Client: How can a small helical binder grip a surface where greasy side chains lie among charged and polar ones? It has to cover the former without stranding the latter away from water.

The target is fibroblast growth factor 1: MAEGETTTFTALTEKFNLPLGNYKKPKLLYCSNGGYFLRILPDGTVDGTKDRSDQHIQLQLCAESIGEVYIKSTETGQFLAMDTDGLLYGSQTPNEECLFLERLEENHYNTYISKKHAEKHWFVGLKKNGRSKLGPRTHFGQKAILFLPLPVSSD

The starting minibinder is: QSLKEGIELIEALLRYFAKKGELTKKDVQEFRVLAIEIGEKFGLSVDEVVEIFDKANSAKSPQEKLREFAKLLLEKLKEKSSDNQ

Here is the predicted structure of the unmutated complex.
């Protein structure tokens, strides 16, 4: 009976050697502007919530190439997208509006710029009230565009 | 599971950083998440972890910021351990 030996936080992270393997696990994207987790609702609406137990905040960041990612809901399979007006939405299929340039900023937060609208510097952002921020209203220096990836964890 | 285990894990992470030397951007991104996971699993709230993370950003280099974050997490866990004694 040798099942389940990694039961206490990955066996105390492999007895202090710490895991160095593939850690492309789902994450939460925490926005510093108001403390919201980025959420892609089943109807395609994108907003933020403070409810850490919400099922629609678990996101898989999938590298397309160096610095380019898809951001996918693990619950519904929708991809985060930004349309031609700069509105964030959830797309059932990956398309060119679903590619984001991921950057690690000097303060160790991440920013995500729509690749399709990269010359316009349209960022993924959340307003202080938890609603999505239109791409044209975003710019470098705002708290609204700063995201900290957090582990998916529950008690 | 216990604050003691969390303290031991963060201490191990700090030793790992010391041995590795220069950290790449990929290392920062991955180990940032691991450090946060340790903090939350062993007693820190999201708000506490984010506050500590922001405090660590006063350090000068990416490597120093991650090390400072881990150090401050360790100090916070030790504080909670002492308060719970």
């Amino acid at each position: 009976m040798a099942e389940g030996e990694t039961t206490t936080f990955t066996a105390l992270t492999e007895k202090f050697n710490l895991p160095l393997g593939n850690y492309k696990k789902p994450k939460l994207l925490y926005c510093s502007n108001g403390g919201y987790f980025l959420r892609i609702l089943p109807d395609g609406t994108v907003d933020g919530t403070k409810d850490r137990s919400d099922q629609h905040i678990q996101l898989q960041l999938c590298a397309e190439s160096i610095g380019e990612v898809y951001i996918k809901s693990t619950e519904t399979g929708q991809f985060l997208a930004m349309d031609t007006d700069g509105l964030l939405y959830g797309s059932q299929t990956p398309n060119e509006e679903c590619l984001f340039l991921e950057r690690l900023e000097e303060n160790h937060y991440n920013t995500y710029i729509s690749k399709k609208h990269a010359e316009k510097h349209w960022f993924v952002g959340l307003k202080k009230n938890g609603r999505s921020k239109l791409g044209p209203r975003t710019h470098f220096g705002q708290k609204a565009i700063l995201f900290l990836p957090l582990p998916v964890s529950s008690d | 599971q216990s604050l003691k285990e969390g303290i031991e894990l963060i201490e191990a992470l700090l030793r790992y950083f010391a041995k590795k030397g220069e950290l790449t951007k990929k290392d920062v991104q991955e180990f940032r998440v691991l450090a946060i996971e340790i903090g939350e699993k062993f007693g820190l709230s999201v708000d506490e972890v984010v506050e500590i993370f922001d405090k660590a950003n006063s350090a000068k280099s990416p490597q120093e910021k991650l090390r400072e974050f881990a150090k401050l997490l360790l100090e916070k866990l030790k504080e909670k351990s002492s308060d719970n004694q």

Consultant: We can take the binder's edits singly, comparing each variant with the parent, the best design so far. Every structure and outcome here is a model's prediction, not a laboratory measurement.

Client: What does p.Ile36Lys do, in helix 2?

Consultant: The predicted effect is strongly negative. The parent's Ile36 rests against target Leu148, Leu150 and Pro151. The variant has no reliable pose, but a charge plausibly suits that nonpolar patch poorly.

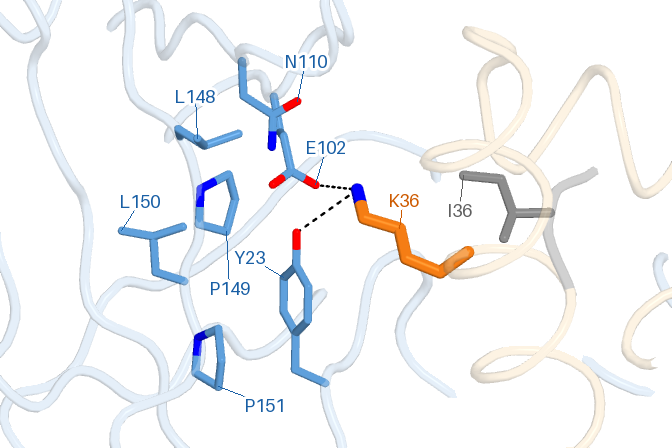
The p.Ile36Lys edit near target Leu148, Leu150 and Pro151, with the old side chain gray, the new one orange and target residues blue. Here and below, any dashes link polar atoms that lie close in one sampled model; the description keeps to bonds found in a majority of the models.

Client: And p.Val46Trp, in helix 3?

Consultant: It is predicted to bind worse. Val46 sits against target Tyr30 and Arg52. Tryptophan may be too bulky there, though the variant's placement is too uncertain to show a clash.

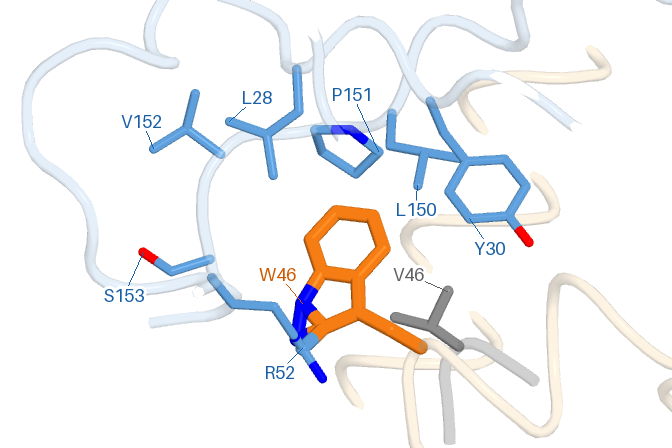
The p.Val46Trp edit with target Tyr30, Arg52 and Leu150.

Client: How about p.Leu66Ala, in helix 4?

Consultant: That is predicted to be damaging. Leu66 only grazes target His108, and no dependable pose emerges with alanine. So faint a contact explains little; perhaps leucine supports the binder's own fold.

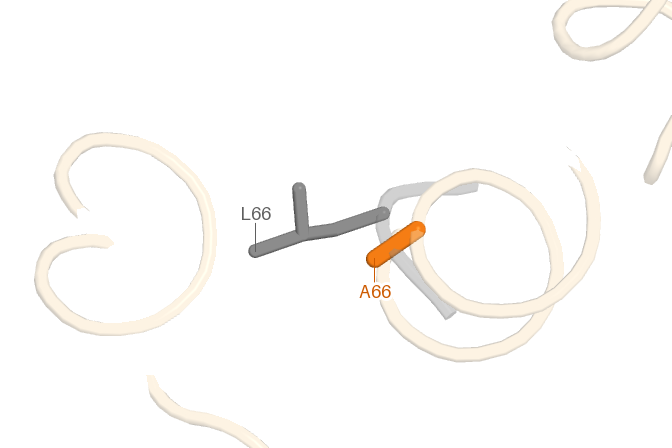
The p.Leu66Ala edit, with no target residue near enough to draw.

Client: What about p.Glu37Ala, in helix 2?

Consultant: The predicted effect is negative. Glu37 lies against target Phe9 and Pro151, and alanine may be too short to replace that contact. The variant's pose is unresolved.

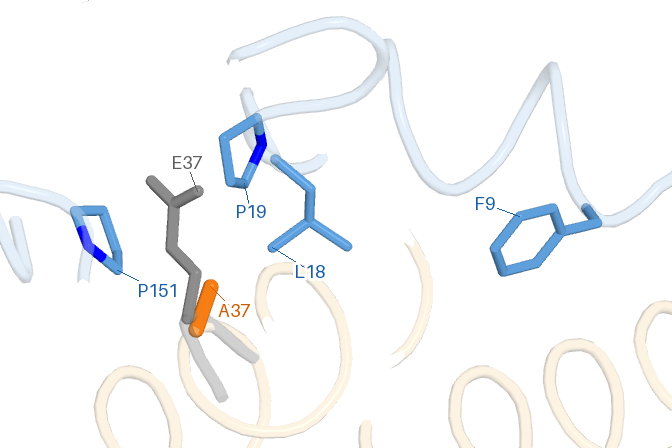
The p.Glu37Ala edit with target Phe9, Leu18, Pro19 and Pro151.

Client: And p.Lys80Ala, in helix 4?

Consultant: Predicted binding is worse. Lys80 has no lasting contact with the target, and the variant cannot be placed reliably, so the contacts offer no explanation.

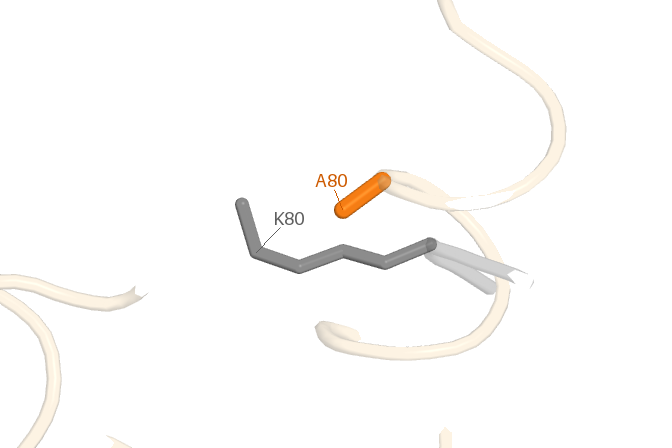
The p.Lys80Ala edit, with no target residue within drawing range.

Client: What happens with p.Asp54Leu, in helix 3?

Consultant: It is predicted to be severely damaging. Asp54 hydrogen-bonds to target Tyr109, which a leucine side chain cannot do. That loss is a likely cause, although there is no trustworthy pose to inspect.

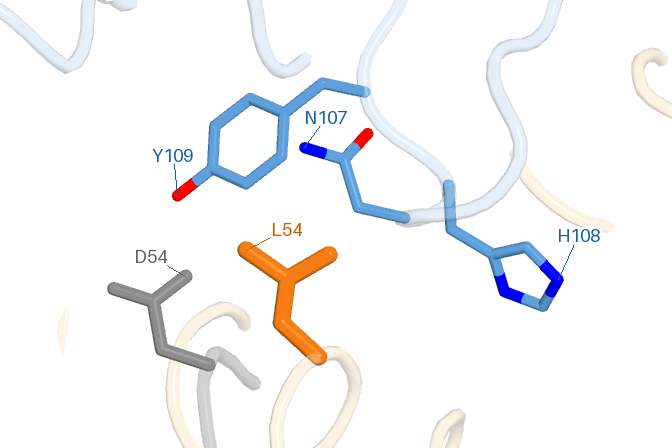
The p.Asp54Leu edit, laid onto the parent's pose, with target Asn107, His108 and Tyr109.

Client: And p.Lys41Asp, in helix 2?

Consultant: The predicted effect is negative. Lys41 leans against target Phe9. Aspartate reverses the charge and lacks lysine's long hydrocarbon stem; with the pose uncertain, either could matter.

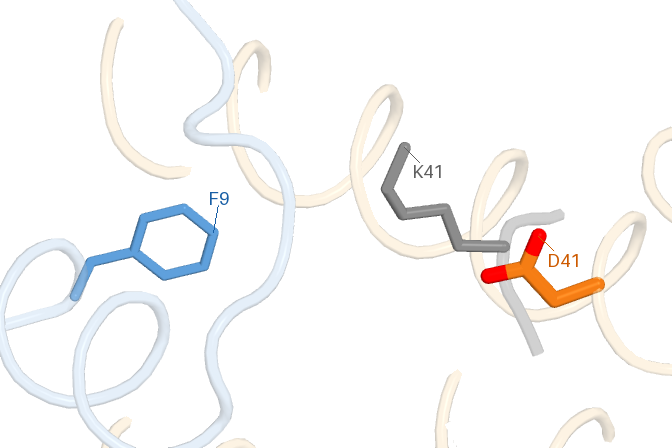
The p.Lys41Asp edit beside target Phe9.

Client: Returning to helix 3, what about p.Asp54Phe?

Consultant: This variant is predicted to bind far worse, and it finds no convincing pose. Like leucine, phenylalanine is larger than aspartate and gives up the hydrogen bond to target Tyr109. Together they suggest that nonpolar bulk is no substitute for a polar partner here.

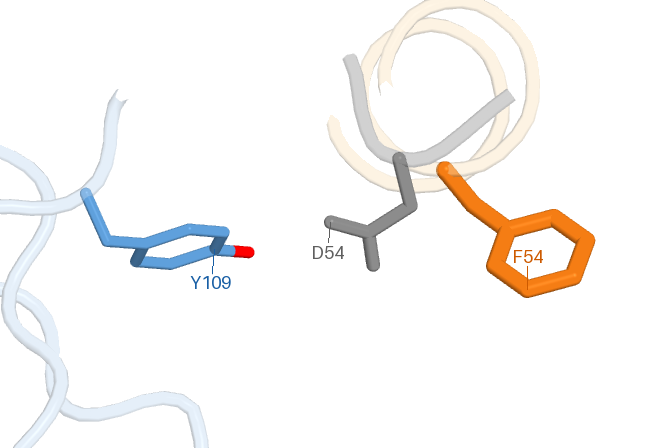
The p.Asp54Phe edit, laid onto the parent's pose, beside target Tyr109.

Client: What does p.Glu5Asp do, in helix 1?

Consultant: It is predicted to be tolerated, with essentially no change. The binder's Glu5 has no persistent target contact, whereas Asp5 touches target Phe16. Binder Lys41 and Phe42 also reach Phe16, and Glu37 meets target Leu18. These additions bring no clear advantage, so the starting design remains the parent.

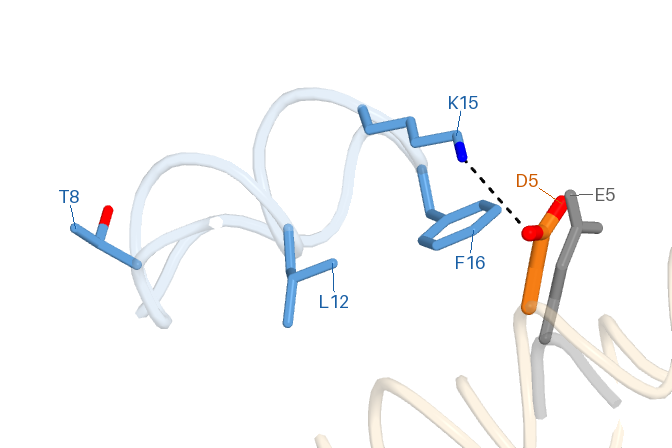
The p.Glu5Asp edit with target Leu12, Lys15 and Phe16.

Client: And p.Glu37Val, in helix 2?

Consultant: The predicted effect is strongly positive, and this variant becomes the parent. Where glutamate touches target Phe9 and Pro151, valine nestles against Leu18, Pro19 and Pro151. Since alanine is predicted to be damaging here, removing the charge is not enough; the patch seems to want some nonpolar bulk.

The pose also shifts. Binder Glu5 gains a salt bridge to target Lys15 and contact with Phe16, and binder Lys25 hydrogen-bonds to the backbone of target Leu104. Binder Val28 leaves Leu104, while Arg32 loses its hydrogen bonds to target Asn110 and the His108 backbone. The benefit may therefore reflect the whole rearrangement.

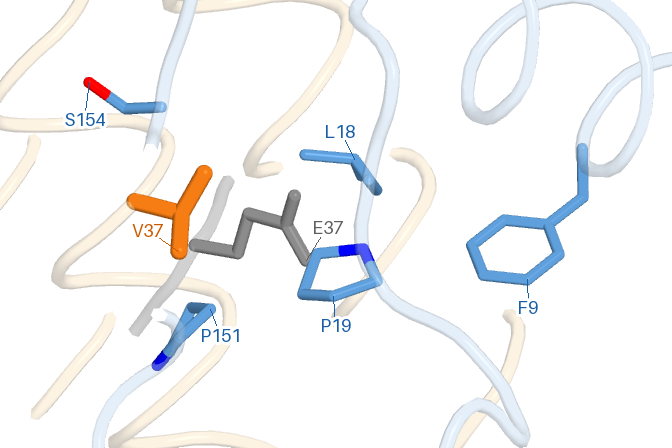
The p.Glu37Val edit with target Phe9, Leu18, Pro19 and Pro151.

Client: On that parent, how does p.Lys65Met fare, in helix 4?

Consultant: It is predicted to bind worse. Lys65 now hydrogen-bonds to target His108, whereas methionine merely touches it. The hydrogen bonds from the binder's Lys25 backbone to His108, and from Arg32 to the target's Asn107 backbone, also disappear. Lysine probably helps hold a polar network around this loop.

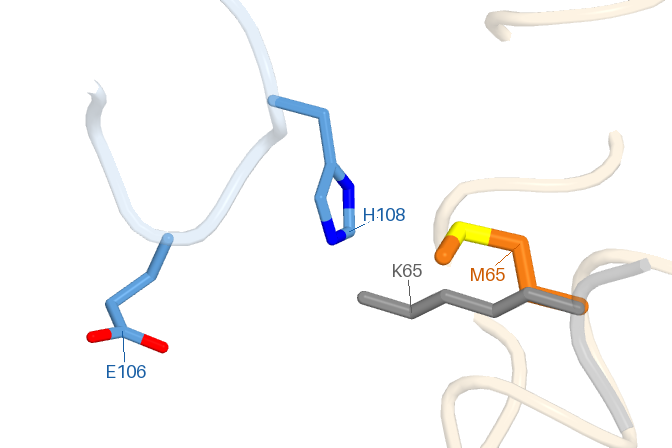
The p.Lys65Met edit with target Glu106 and His108.

Client: What about p.Tyr16Glu, in helix 1?

Consultant: The predicted effect is neutral. Tyrosine and glutamate both lie against target Phe9, which suggests this contact needs no aromatic ring. The parent keeps tyrosine.

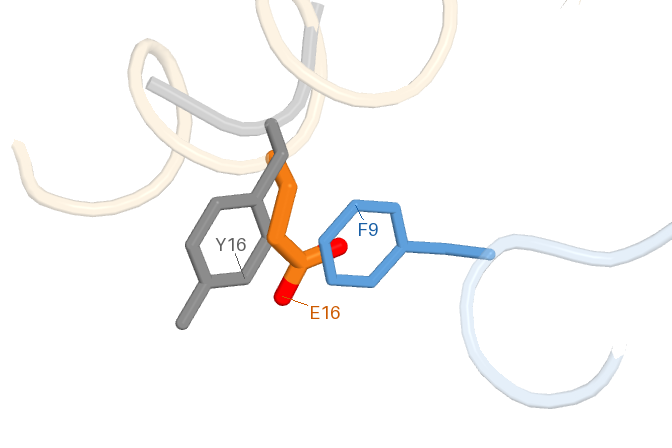
The p.Tyr16Glu edit beside target Phe9.

Client: And p.Pro62Arg, in helix 4?

Consultant: That is predicted to be damaging. Pro62 has no regular target partner. Arginine forms a salt bridge with target Glu106, and binder Arg32 gains contact with target Leu148. However, target His108 loses its hydrogen bonds with binder Lys65 and the Lys25 backbone, along with its contact with Gln29. The new bridge apparently does not repay those losses.

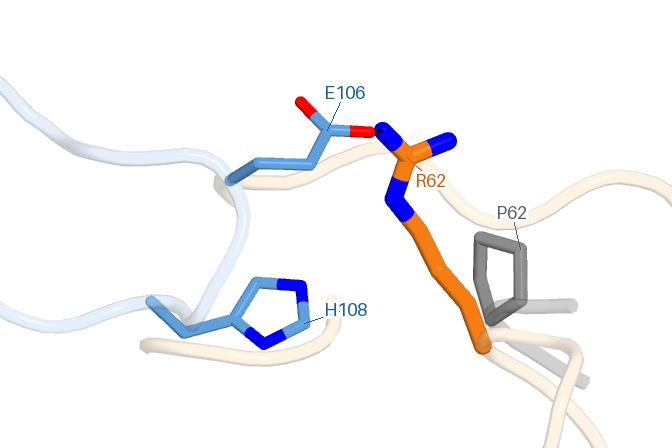
The p.Pro62Arg edit with target Glu106 and His108.

Client: What does p.Ile36Val do, in helix 2?

Consultant: Predicted binding is about the same, so isoleucine stays. Both residues contact target Leu150. Set beside the earlier lysine variant, this suggests that staying nonpolar matters more than one extra carbon.

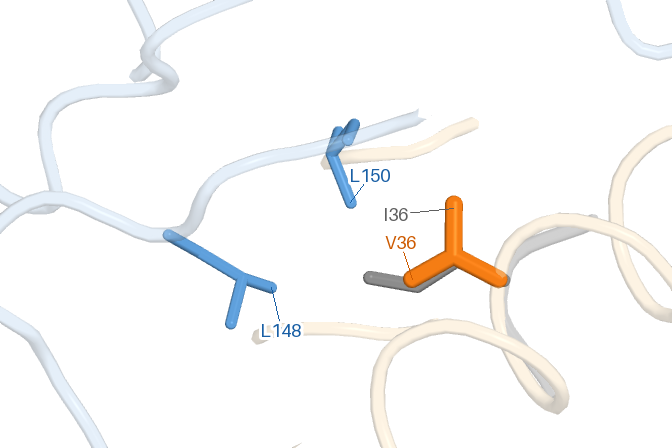
The p.Ile36Val edit with target Leu148 and Leu150.

Client: And p.Val28His, in the same helix?

Consultant: The predicted effect is negative. Histidine touches target His108, as valine does, but its neighbors are disturbed. Binder Gln29 moves from His108 to target Pro149, the Lys25 backbone loses its hydrogen bond to His108, and binder Asp54 loses its bond to target Tyr109. The larger ring may crowd this region.

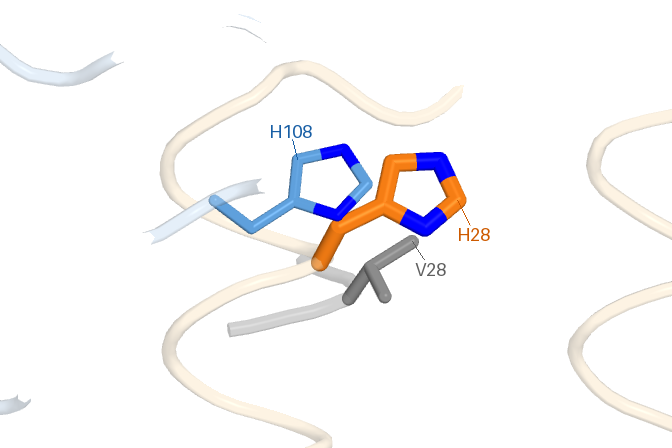
The p.Val28His edit beside target His108.

Client: How about p.Arg32Met, also in helix 2?

Consultant: It is predicted to be advantageous, and it is carried forward into the parent. Arg32 lies against target Tyr109 and hydrogen-bonds to both that residue and the Asn107 backbone. Methionine gives up those bonds but keeps the Tyr109 contact and adds target Leu148. Binder Phe53 gains contact with target His108, while Gln29 no longer rests against it. A flexible, uncharged chain may suit the space between tyrosine and leucine better, since it avoids the cost of partly burying a charge.

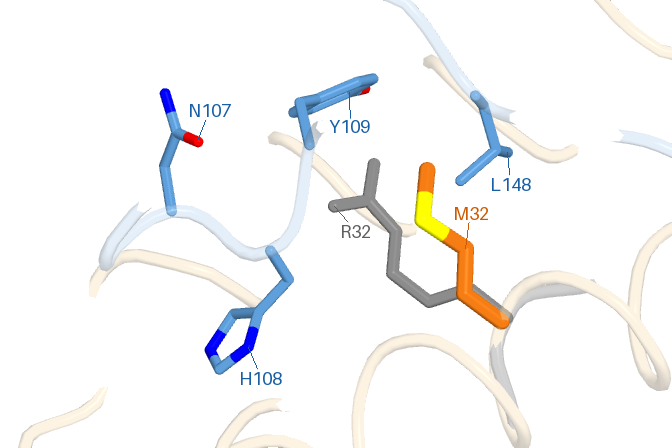
The p.Arg32Met edit with target Asn107, His108, Tyr109 and Leu148.

Client: And p.Lys26Arg, in that helix too?

Consultant: It is predicted to be tolerated, with no real gain, so the parent is unchanged. Either long, positive side chain lies against target Leu104. Binder Lys41 gains a hydrogen bond to the backbone of target Asp155, while binder Val33 loses contact with target Pro151.

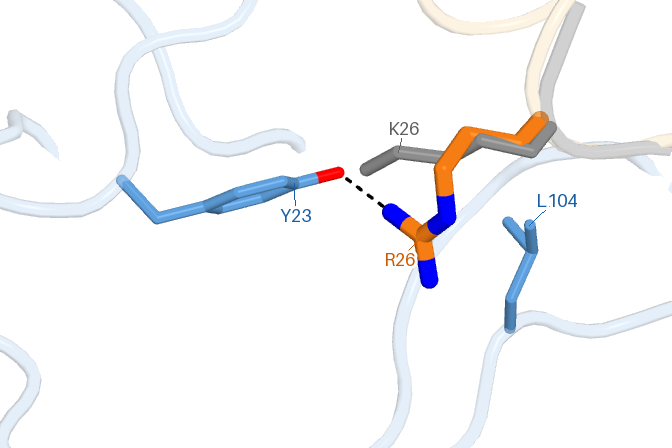
The p.Lys26Arg edit with target Tyr23 and Leu104.

Client: Which design comes out best overall?

Consultant: The one carrying p.Arg32Met/p.Glu37Val. It is predicted to bind far better than the starting design, and its interface is modelled with confidence.

Its sequence is: QSLKEGIELIEALLRYFAKKGELTKKDVQEFMVLAIVIGEKFGLSVDEVVEIFDKANSAKSPQEKLREFAKLLLEKLKEKSSDNQ

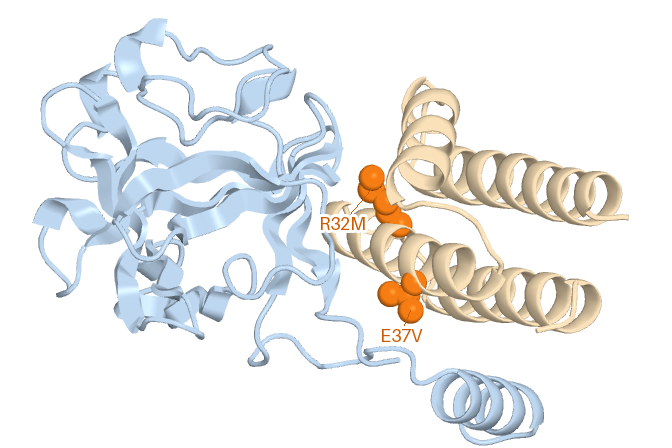
The whole final complex, with the target pale blue, the binder pale orange and the side chains changed by p.Arg32Met/p.Glu37Val as orange spheres.

Client: So what does this target want from a binder?

Consultant: The predictions favor a nonpolar face on helix 2. That means valine at binder position 37 against target Leu18, Pro19 and Pro151, methionine at 32 against Tyr109 and Leu148, and isoleucine or valine at 36 against Leu150. Compact side chains seem to suit binder position 28, beside target His108, and 46, beside Tyr30.

Next to that face, they favor keeping polar partners: binder Asp54 for target Tyr109, and binder Lys65 for target His108. Helix 1 lies along target Phe9 and Phe16 and accepts the edits tried at binder positions 5 and 16.

They argue against lysine at binder position 36, alanine at 37, aspartate at 41, bulky rings at 28 or 46, and nonpolar replacements at 54 or 65. They also disfavor gaining a salt bridge at the expense of the bonds around target His108, and trimming binder Leu66 or Lys80 to alanine, even though those residues have little or no contact with the target.